Researcher: The target is uL13, a protein of the large ribosomal subunit, from Sulfolobaceae. Its sequence, possibly just one domain, is: MSSQTSSSQASPSVVIDADGQILGRLATNVVRLLKEGKKVEVVNVEKIILSGPKNRVLASYTLMFDVKTLFNPYTNSVIRPRSPERIFKRTIRGMLPRGQKGMRMLKMVKAYIGVPEHLANKEKIKPSTSDGARLKGKFVTLYEVSKSLGWKE

The starting design is a 77-residue minibinder with three helices: DEEEEMRRLERDLERFFEREKELWSKLDDDSSPEEYERVLEELRRDLRKVRRKHRRISEEDFENKYMVKMLKFLESQ

Structure prediction before any mutation:
């Protein structure tokens, strides 16, 4: 006896190593897996990359924060600290259906800085379609974006 | 009705990022800080117009849609 095939409770969990993965493309891959009914755990999210020069990527984030609170002047924090996990999950949220269906799918994704102990020995996938190894231009990590937005490690 | 406004927001954001790409393409490594700030101010004004048009959309929903569109444009290079 040694069959590991779990039988009837199929909620397969996929573990993704996000190191060097391109944020938007990785998020699309994760959304596809969520729509297939899979649980997704994403490690090393601080090492996710965004294509483009650092100053222009940061400008795009700061422009949004400058403007989104236009009708709420009492917020003294124009930039709220955003951990890499929160940025990643917010990206996923924006690609999911609004309402309860999307919220249920969002609960099926977990994001981690580094590799948590319970996932250390799990097999991890690096999707080829979101791999940043082919980028020829400048890029910035999600860690750098988060730090620039005021995140305290 | 909300769904329609969200689709209009997505189209307006797509046009905003098309404009952003166009404005940044006019700058190069030799461009002055003043030219950079002029582009930023123009983009800020443009994005404020989008935010005002869609003032009924929550800050969270606006942020989520903006970030998704921003990433699509960054990665289309």
């Amino acid at each position: 006896m040694s069959s590991q095939t779990s039988s009837s409770q199929a909620s397969p969990s996929v573990v993704i190593d996000a190191d060097g993965q391109i944020l938007g493309r990785l998020a699309t891959n994760v959304v596809r897996l969520l729509k297939e009914g899979k649980k997704v755990e994403v490690v090393n999210v601080e090492k996710i990359i965004l294509s483009g020069p650092k100053n222009r990527v940061l400008a795009s984030y700061t422009l949004m924060f400058d403007v989104k609170t236009l009708f709420n002047p009492y917020t003294n924090s124009v930039i709220r600290p955003r951990s890499p996990e929160r940025i990643f999950k917010r990206t996923i949220r924006g690609m999911l259906p609004r309402g309860q269906k999307g919220m249920r799918m969002l609960k099926m994704v977990k994001a981690y800085i580094g590799v948590p102990e319970h996932l250390a020995n799990k097999e991890k996938i690096k999707p080829s379609t979101s791999d940043g190894a082919r980028l020829k231009g400048k890029f910035v990590t999600l860690y750098e974006v988060s730090k620039s937005l005021g995140w305290k490690e | 009705d909300e769904e329609e406004e969200m689709r209009r927001l997505e189209r307006d954001l797509e046009r905003f990022f098309e404009r952003e790409k166009e404005l940044w393409s006019k700058l190069d490594d030799d461009s002055s800080p003043e030219e950079y700030e002029r582009v930023l101010e123009e983009l800020r004004r443009d994005l404020r117009k989008v935010r005002r048009k869609h003032r009924r959309i929550s800050e969270e929903d606006f942020e989520n849609k903006y970030m998704v569109k921003m990433l699509k444009f960054l990665e289309s290079q």

Where does it sit?

Modeller: Along the target helix spanning N55 to V67 and the loop after it, and against a second helix bearing R90, R93 and G94. It also reaches target R98 and I22 to R25. All structures and binding effects here are computed, not measured.

Researcher: The first step is W24F in binder helix 1, where the tryptophan rests on target R56. Would you label it gain, loss or neutral?

Modeller: A predicted gain, so it becomes the working design. F24 lies against target N55, R56 and A59, and binder E20 and K21 also meet R56. The smaller ring probably lets the helices settle together.

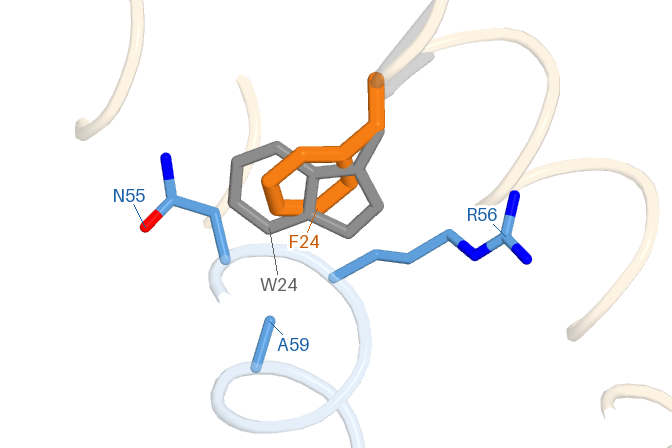
W24F by target N55, R56 and A59, with the old binder laid onto the new pose; in close-ups the old side chain is gray, the new orange and the target blue. These views use one predicted model apiece and draw its polar contacts as dashes; some don't hold up in repeat predictions, and the text doesn't count them.

Researcher: Quick check on R51K/E59W/E75N. Binder R51 touches target V67 and F71, E59 touches K68, and E75 meets I22, G24 and R25. Gain, loss or wash?

Modeller: A predicted loss. W59 spreads over target V67, K68 and F71, but K51 keeps only F71, and N75 gives up the backbone hydrogen bonds and the R25 salt bridge. Those losses may outweigh the added surface.

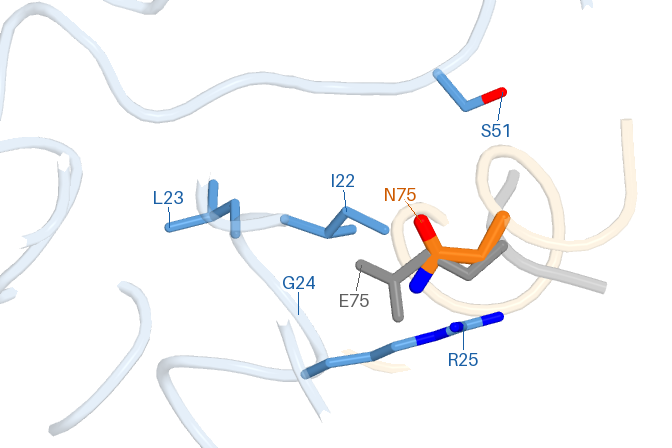
E75N beside target I22, G24 and R25.

Researcher: Does E60K/D61S/L74Q make it a weaker binder? E60 and D61 form salt bridges with target R93 and R98, and L74 leans on V57.

Modeller: Not weaker, just about equivalent in the prediction, and the working design stays. Both bridges go, while Q74 makes a backbone hydrogen bond to target S51. The bridges may be worth little, or the changes may offset one another.

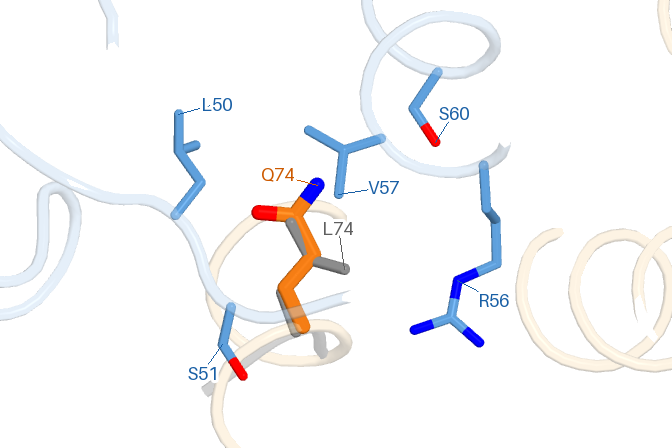
L74Q near target S51 and V57.

Researcher: F17, in helix 1, only grazes target S60. Is it true that F17T would leave binding unaffected?

Modeller: No, predicted binding drops sharply. T17 has no lasting target contact, and binder E20 and K21 slip off target R56. The direct contacts don't explain so large a drop. The ring may support the binder's own fold, and threonine is also a poorer helix former.

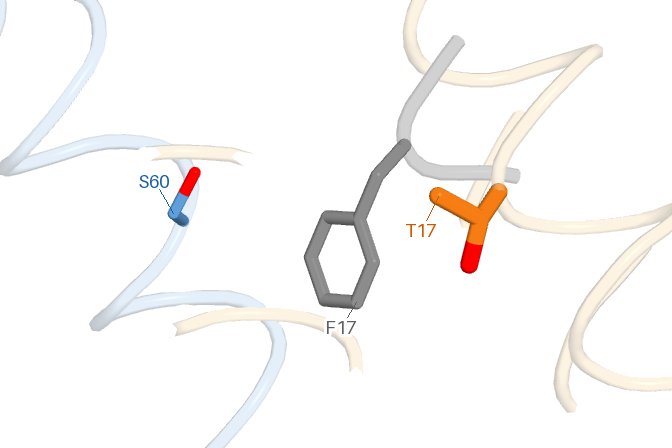
F17T with target S60.

Researcher: Now D28G/E60D/N64L. Loop residue D28 is clear of the target, E60 pairs with target R93, and N64 hydrogen-bonds to R90 and touches G94. Does this bind more tightly than the working design?

Modeller: Yes, more tightly by the prediction, and all three carry forward. L64 nestles against target R90, R93 and G94, D60 bridges to R90, and G28 makes no steady contact. Leucine plausibly suits the greasy stems of those arginines, but no mutation can be credited alone.

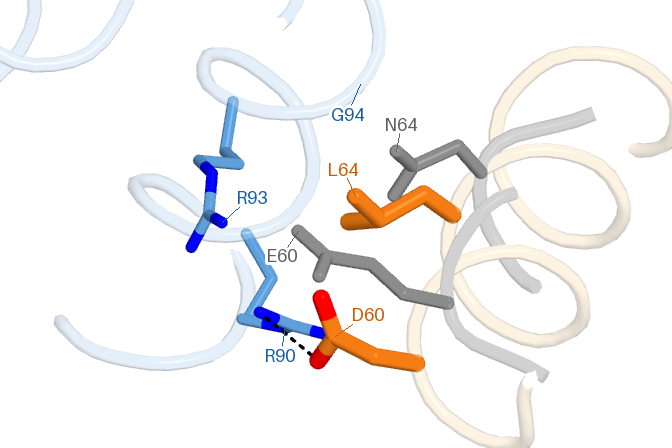
N64L and E60D among target R90, R93 and G94.

Researcher: Should I worry about F17Y/K21S/L43I? F17 skims target S60, K21 lies on R56, and L43 on L63.

Modeller: Yes, binding is predicted to worsen greatly. I43 keeps target L63, but Y17 and S21 hardly reach R56, and binder E20 loses its backbone hydrogen bond to S60. Helix 1 seems displaced, though the cause isn't isolated.

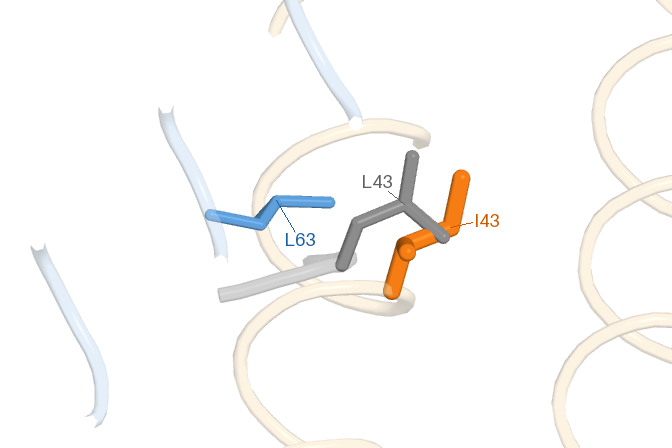
L43I against target L63.

Researcher: Gain, loss or neutral for K21Q/E59Y/D60E? K21 contacts target R56, E59 pairs with K68 and touches T69, and D60 pairs with R90.

Modeller: A computed loss. Q21 hydrogen-bonds to target R56, Y59 to the M64 backbone, and E60 bridges both R90 and R93. However, the K68 salt bridge goes, as does binder R51's bond to the K68 backbone. The bulky tyrosine may disturb that corner.

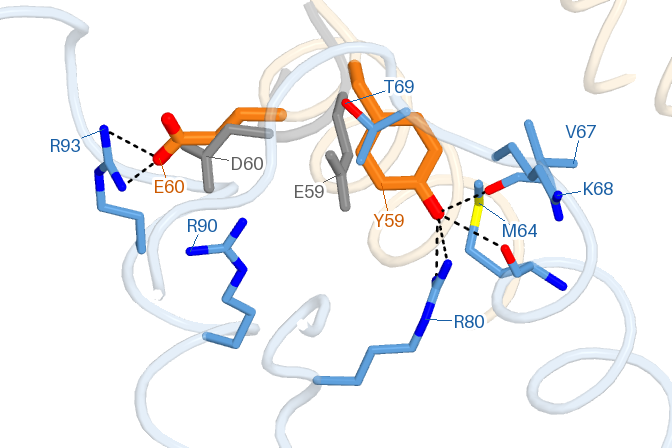
E59Y and D60E near target M64, K68, R90 and R93.

Researcher: F24Y adds a hydroxyl to the ring sitting on target N55, R56 and A59. Gain, loss or wash?

Modeller: A loss, as modelled. Y24 retains only target R56, and binder E20 loses its bond to the S60 backbone. Like tryptophan, tyrosine may be too large or too polar to sit snugly here.

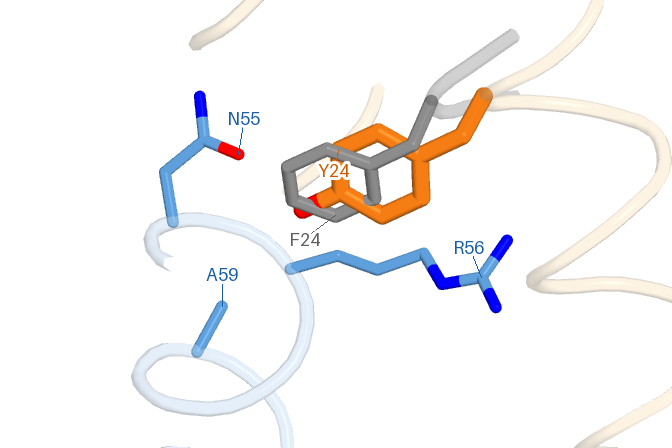
F24Y beside target N55, R56 and A59.

Researcher: Would E2Q/F24D/R44W weaken it? E2 pairs with target R98, F24 covers N55, R56 and A59, and R44 lies over L63 and pairs with D66.

Modeller: Yes, it is predicted to be much weaker. Q2 still touches target R98 and W44 covers L63 and V67, but both salt bridges vanish and D24 scarcely meets R56. Losing the ring and the charge pairs together probably accounts for it.

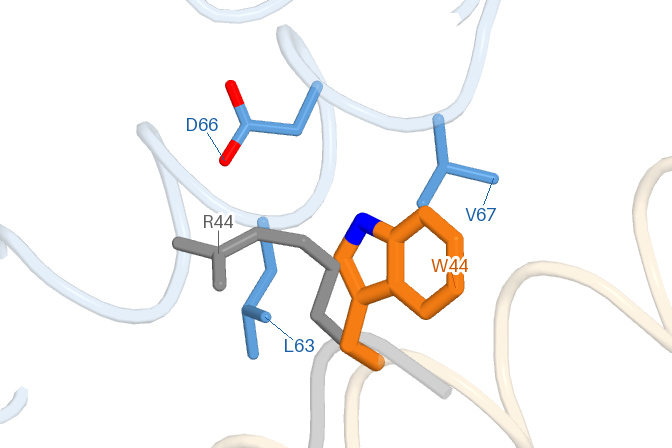
R44W by target L63, D66 and V67.

Researcher: M70, in helix 3, rests against target S60 and Y61. Is binding unaffected by M70L?

Modeller: Yes, essentially unaffected in the model, and M70 stays. Leucine touches the same residues, so a nonpolar side chain of about this size seems enough.

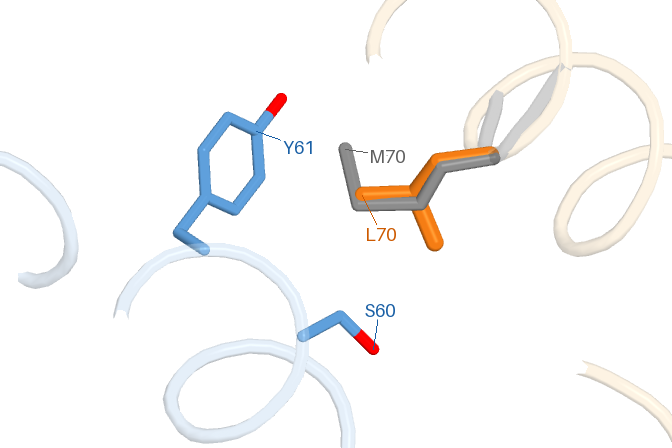
M70L against target S60 and Y61.

Researcher: R44E reverses the helix 2 charge that sits over target L63 and pairs with D66. Does it bind more tightly?

Modeller: No, less tightly, the prediction says. E44 still touches target L63 but puts a negative charge beside D66. An attraction likely becomes a repulsion.

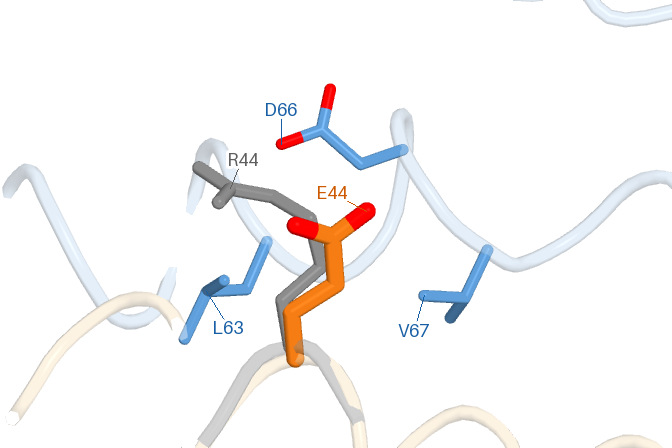
R44E near target L63 and D66.

Researcher: I'm worried about E63Q, since E63 touches target M64 and forms salt bridges with K68 and R90. Should I be?

Modeller: No, it seems to leave predicted binding alone, and isn't carried forward. Q63 keeps target M64 and hydrogen-bonds to R90 and the I79 backbone. These neutral bonds apparently stand in for the charge pairs.

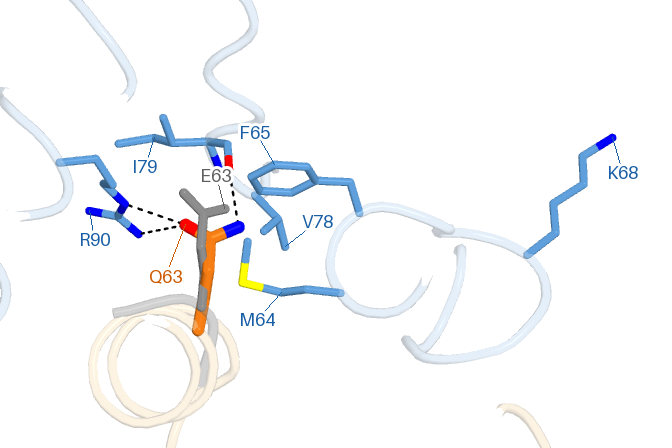
E63Q among target M64, K68, I79 and R90.

Researcher: L40, in helix 2, just brushes target A59 and L63. How would you label L40N?

Modeller: A predicted loss. N40 brushes the same residues, so its own contacts don't explain it. Binder E20 and R51 lose their bonds to the target backbone, perhaps because asparagine supports the helical bundle less well.

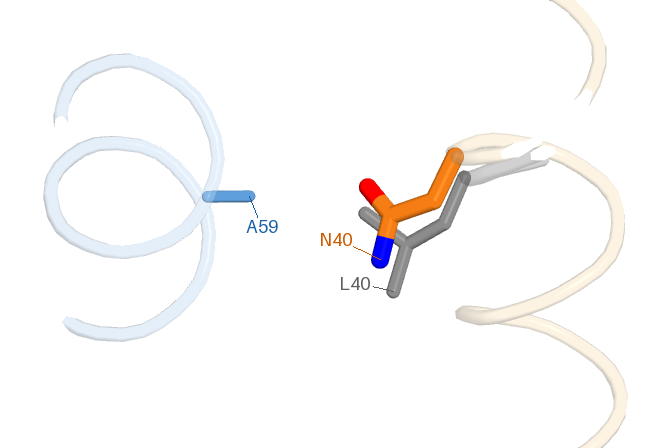
L40N near target A59.

Researcher: R55K changes a binder loop residue in faint contact with target L70. Gain, loss or wash?

Modeller: A computed wash, so R55 remains. K55 has no steady contact with the target. The charge is conserved, and there was probably little to lose.

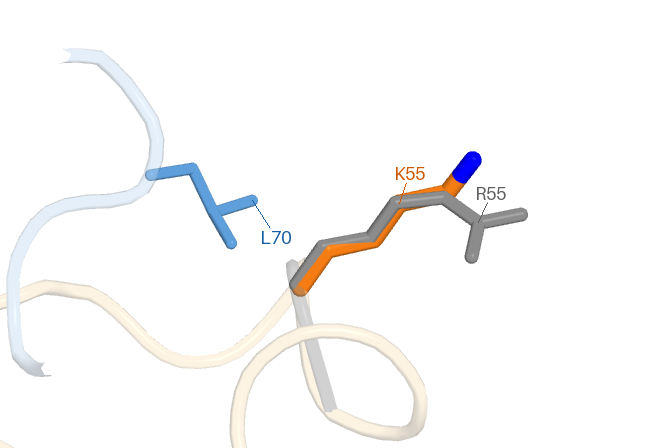
R55K with target L70.

Researcher: R51, in helix 2, hydrogen-bonds to the target K68 backbone and lies along K68 and L70. Does R51I make a weaker binder?

Modeller: Yes, far weaker in the prediction, with a pose too uncertain to read contacts from. Isoleucine lacks arginine's reach, and its side chain cannot donate a hydrogen bond. The earlier lysine variant, which had other mutations too, also did worse, so the guanidinium group may matter.

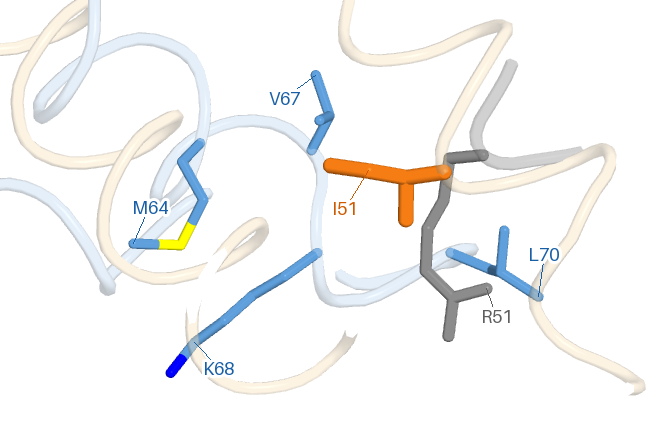
R51I near target K68 and L70, with the variant laid onto the earlier design's pose.

Researcher: Would F24N/D60Q/E63K leave binding as it is? F24 covers target N55, R56 and A59, D60 pairs with R90, and E63 with K68 and R90.

Modeller: No, modelled binding falls steeply. N24 holds only target R56, Q60 touches R93, and K63 keeps M64, with none of those salt bridges left. Removing the ring while placing lysine among positive residues probably hurts on both fronts.

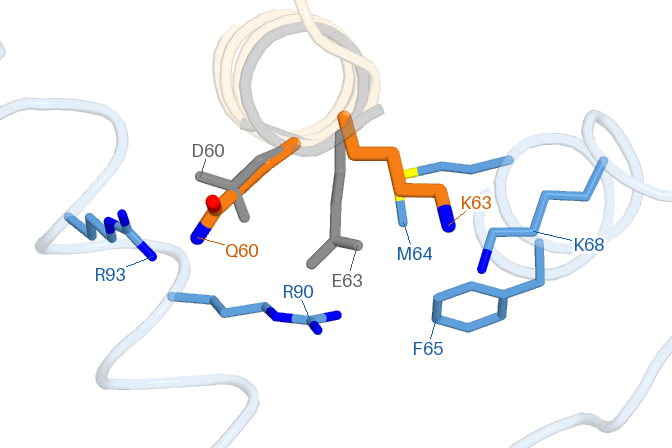
E63K and D60Q near target M64, K68, R90 and R93.

Researcher: Does F17S/E20W/R44T bind more tightly? F17 grazes target S60, E20 touches R56 and hydrogen-bonds to S60, and R44 pairs with D66.

Modeller: No, far less tightly, as computed. S17 loses touch with the target, W20 rests on target S60 without the hydrogen bonds, and T44 keeps only L63. Any could contribute, though the drop fits the earlier loss of F17 alone.

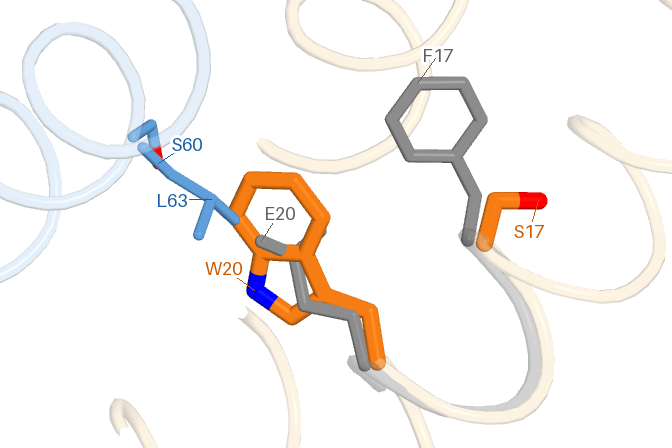
E20W and F17S by target S60 and L63, with the old binder laid onto the new pose.

Researcher: Should E20Y/R44F/L64W worry me? E20 bonds to target S60, R44 pairs with D66, and L64 sits on R90, R93 and G94.

Modeller: Yes, binding is predicted to worsen greatly. Y20 hydrogen-bonds to target S60 and the R56 backbone, F44 touches L63, D66 and L70, and W64 shifts toward R98. But the D66 bridge is gone, and binder F24 leaves target N55. The large rings may push the interface out of fit.

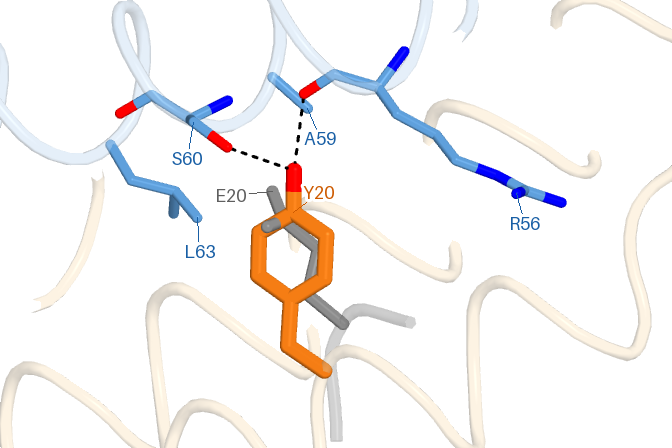
E20Y among target R56, A59, S60 and L63.

Researcher: Which design is best overall?

Modeller: The working design, W24F/D28G/E60D/N64L, which is predicted to bind far better than the start, with a confidently modelled interface: DEEEEMRRLERDLERFFEREKELFSKLGDDSSPEEYERVLEELRRDLRKVRRKHRRISEDDFELKYMVKMLKFLESQ

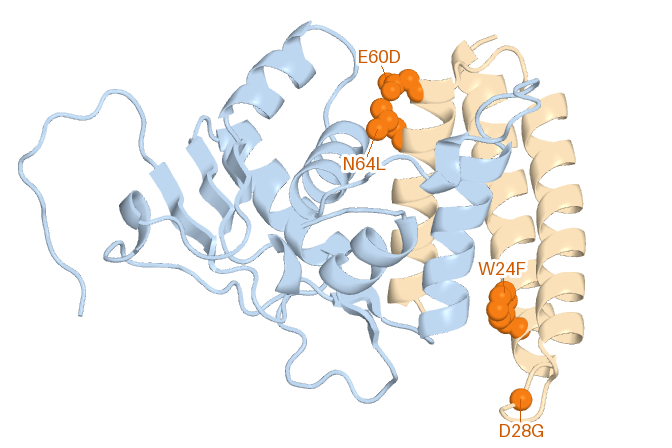
The final complex, with the target pale blue, the binder pale orange and the side chains that differ from the start as orange spheres.

Researcher: So what does this target want from a binder?

Modeller: The predictions favor compact nonpolar contacts bordered by well-placed polar groups. In binder helix 1, that means phenylalanine at 24 over target N55, R56 and A59, with E20 bonding to S60. In helix 2, they favor arginine at 44 for target D66 and at 51 for the K68 backbone, with L43 and L47 on target L63.

In helix 3, binder L64 and D60 face target R90, though they were favored only as part of a set. Position 63 accepts glutamate or glutamine, and 70 methionine or leucine. Binder Y66, M67, V68 and L71 also line the interface but are untested.

The predictions argue against larger or polar replacements for binder F24, an acid at 44, isoleucine at 51, and several bulky aromatics added at once. They also favor keeping binder F17 and L40, which hardly touch the target but may hold the interface in shape.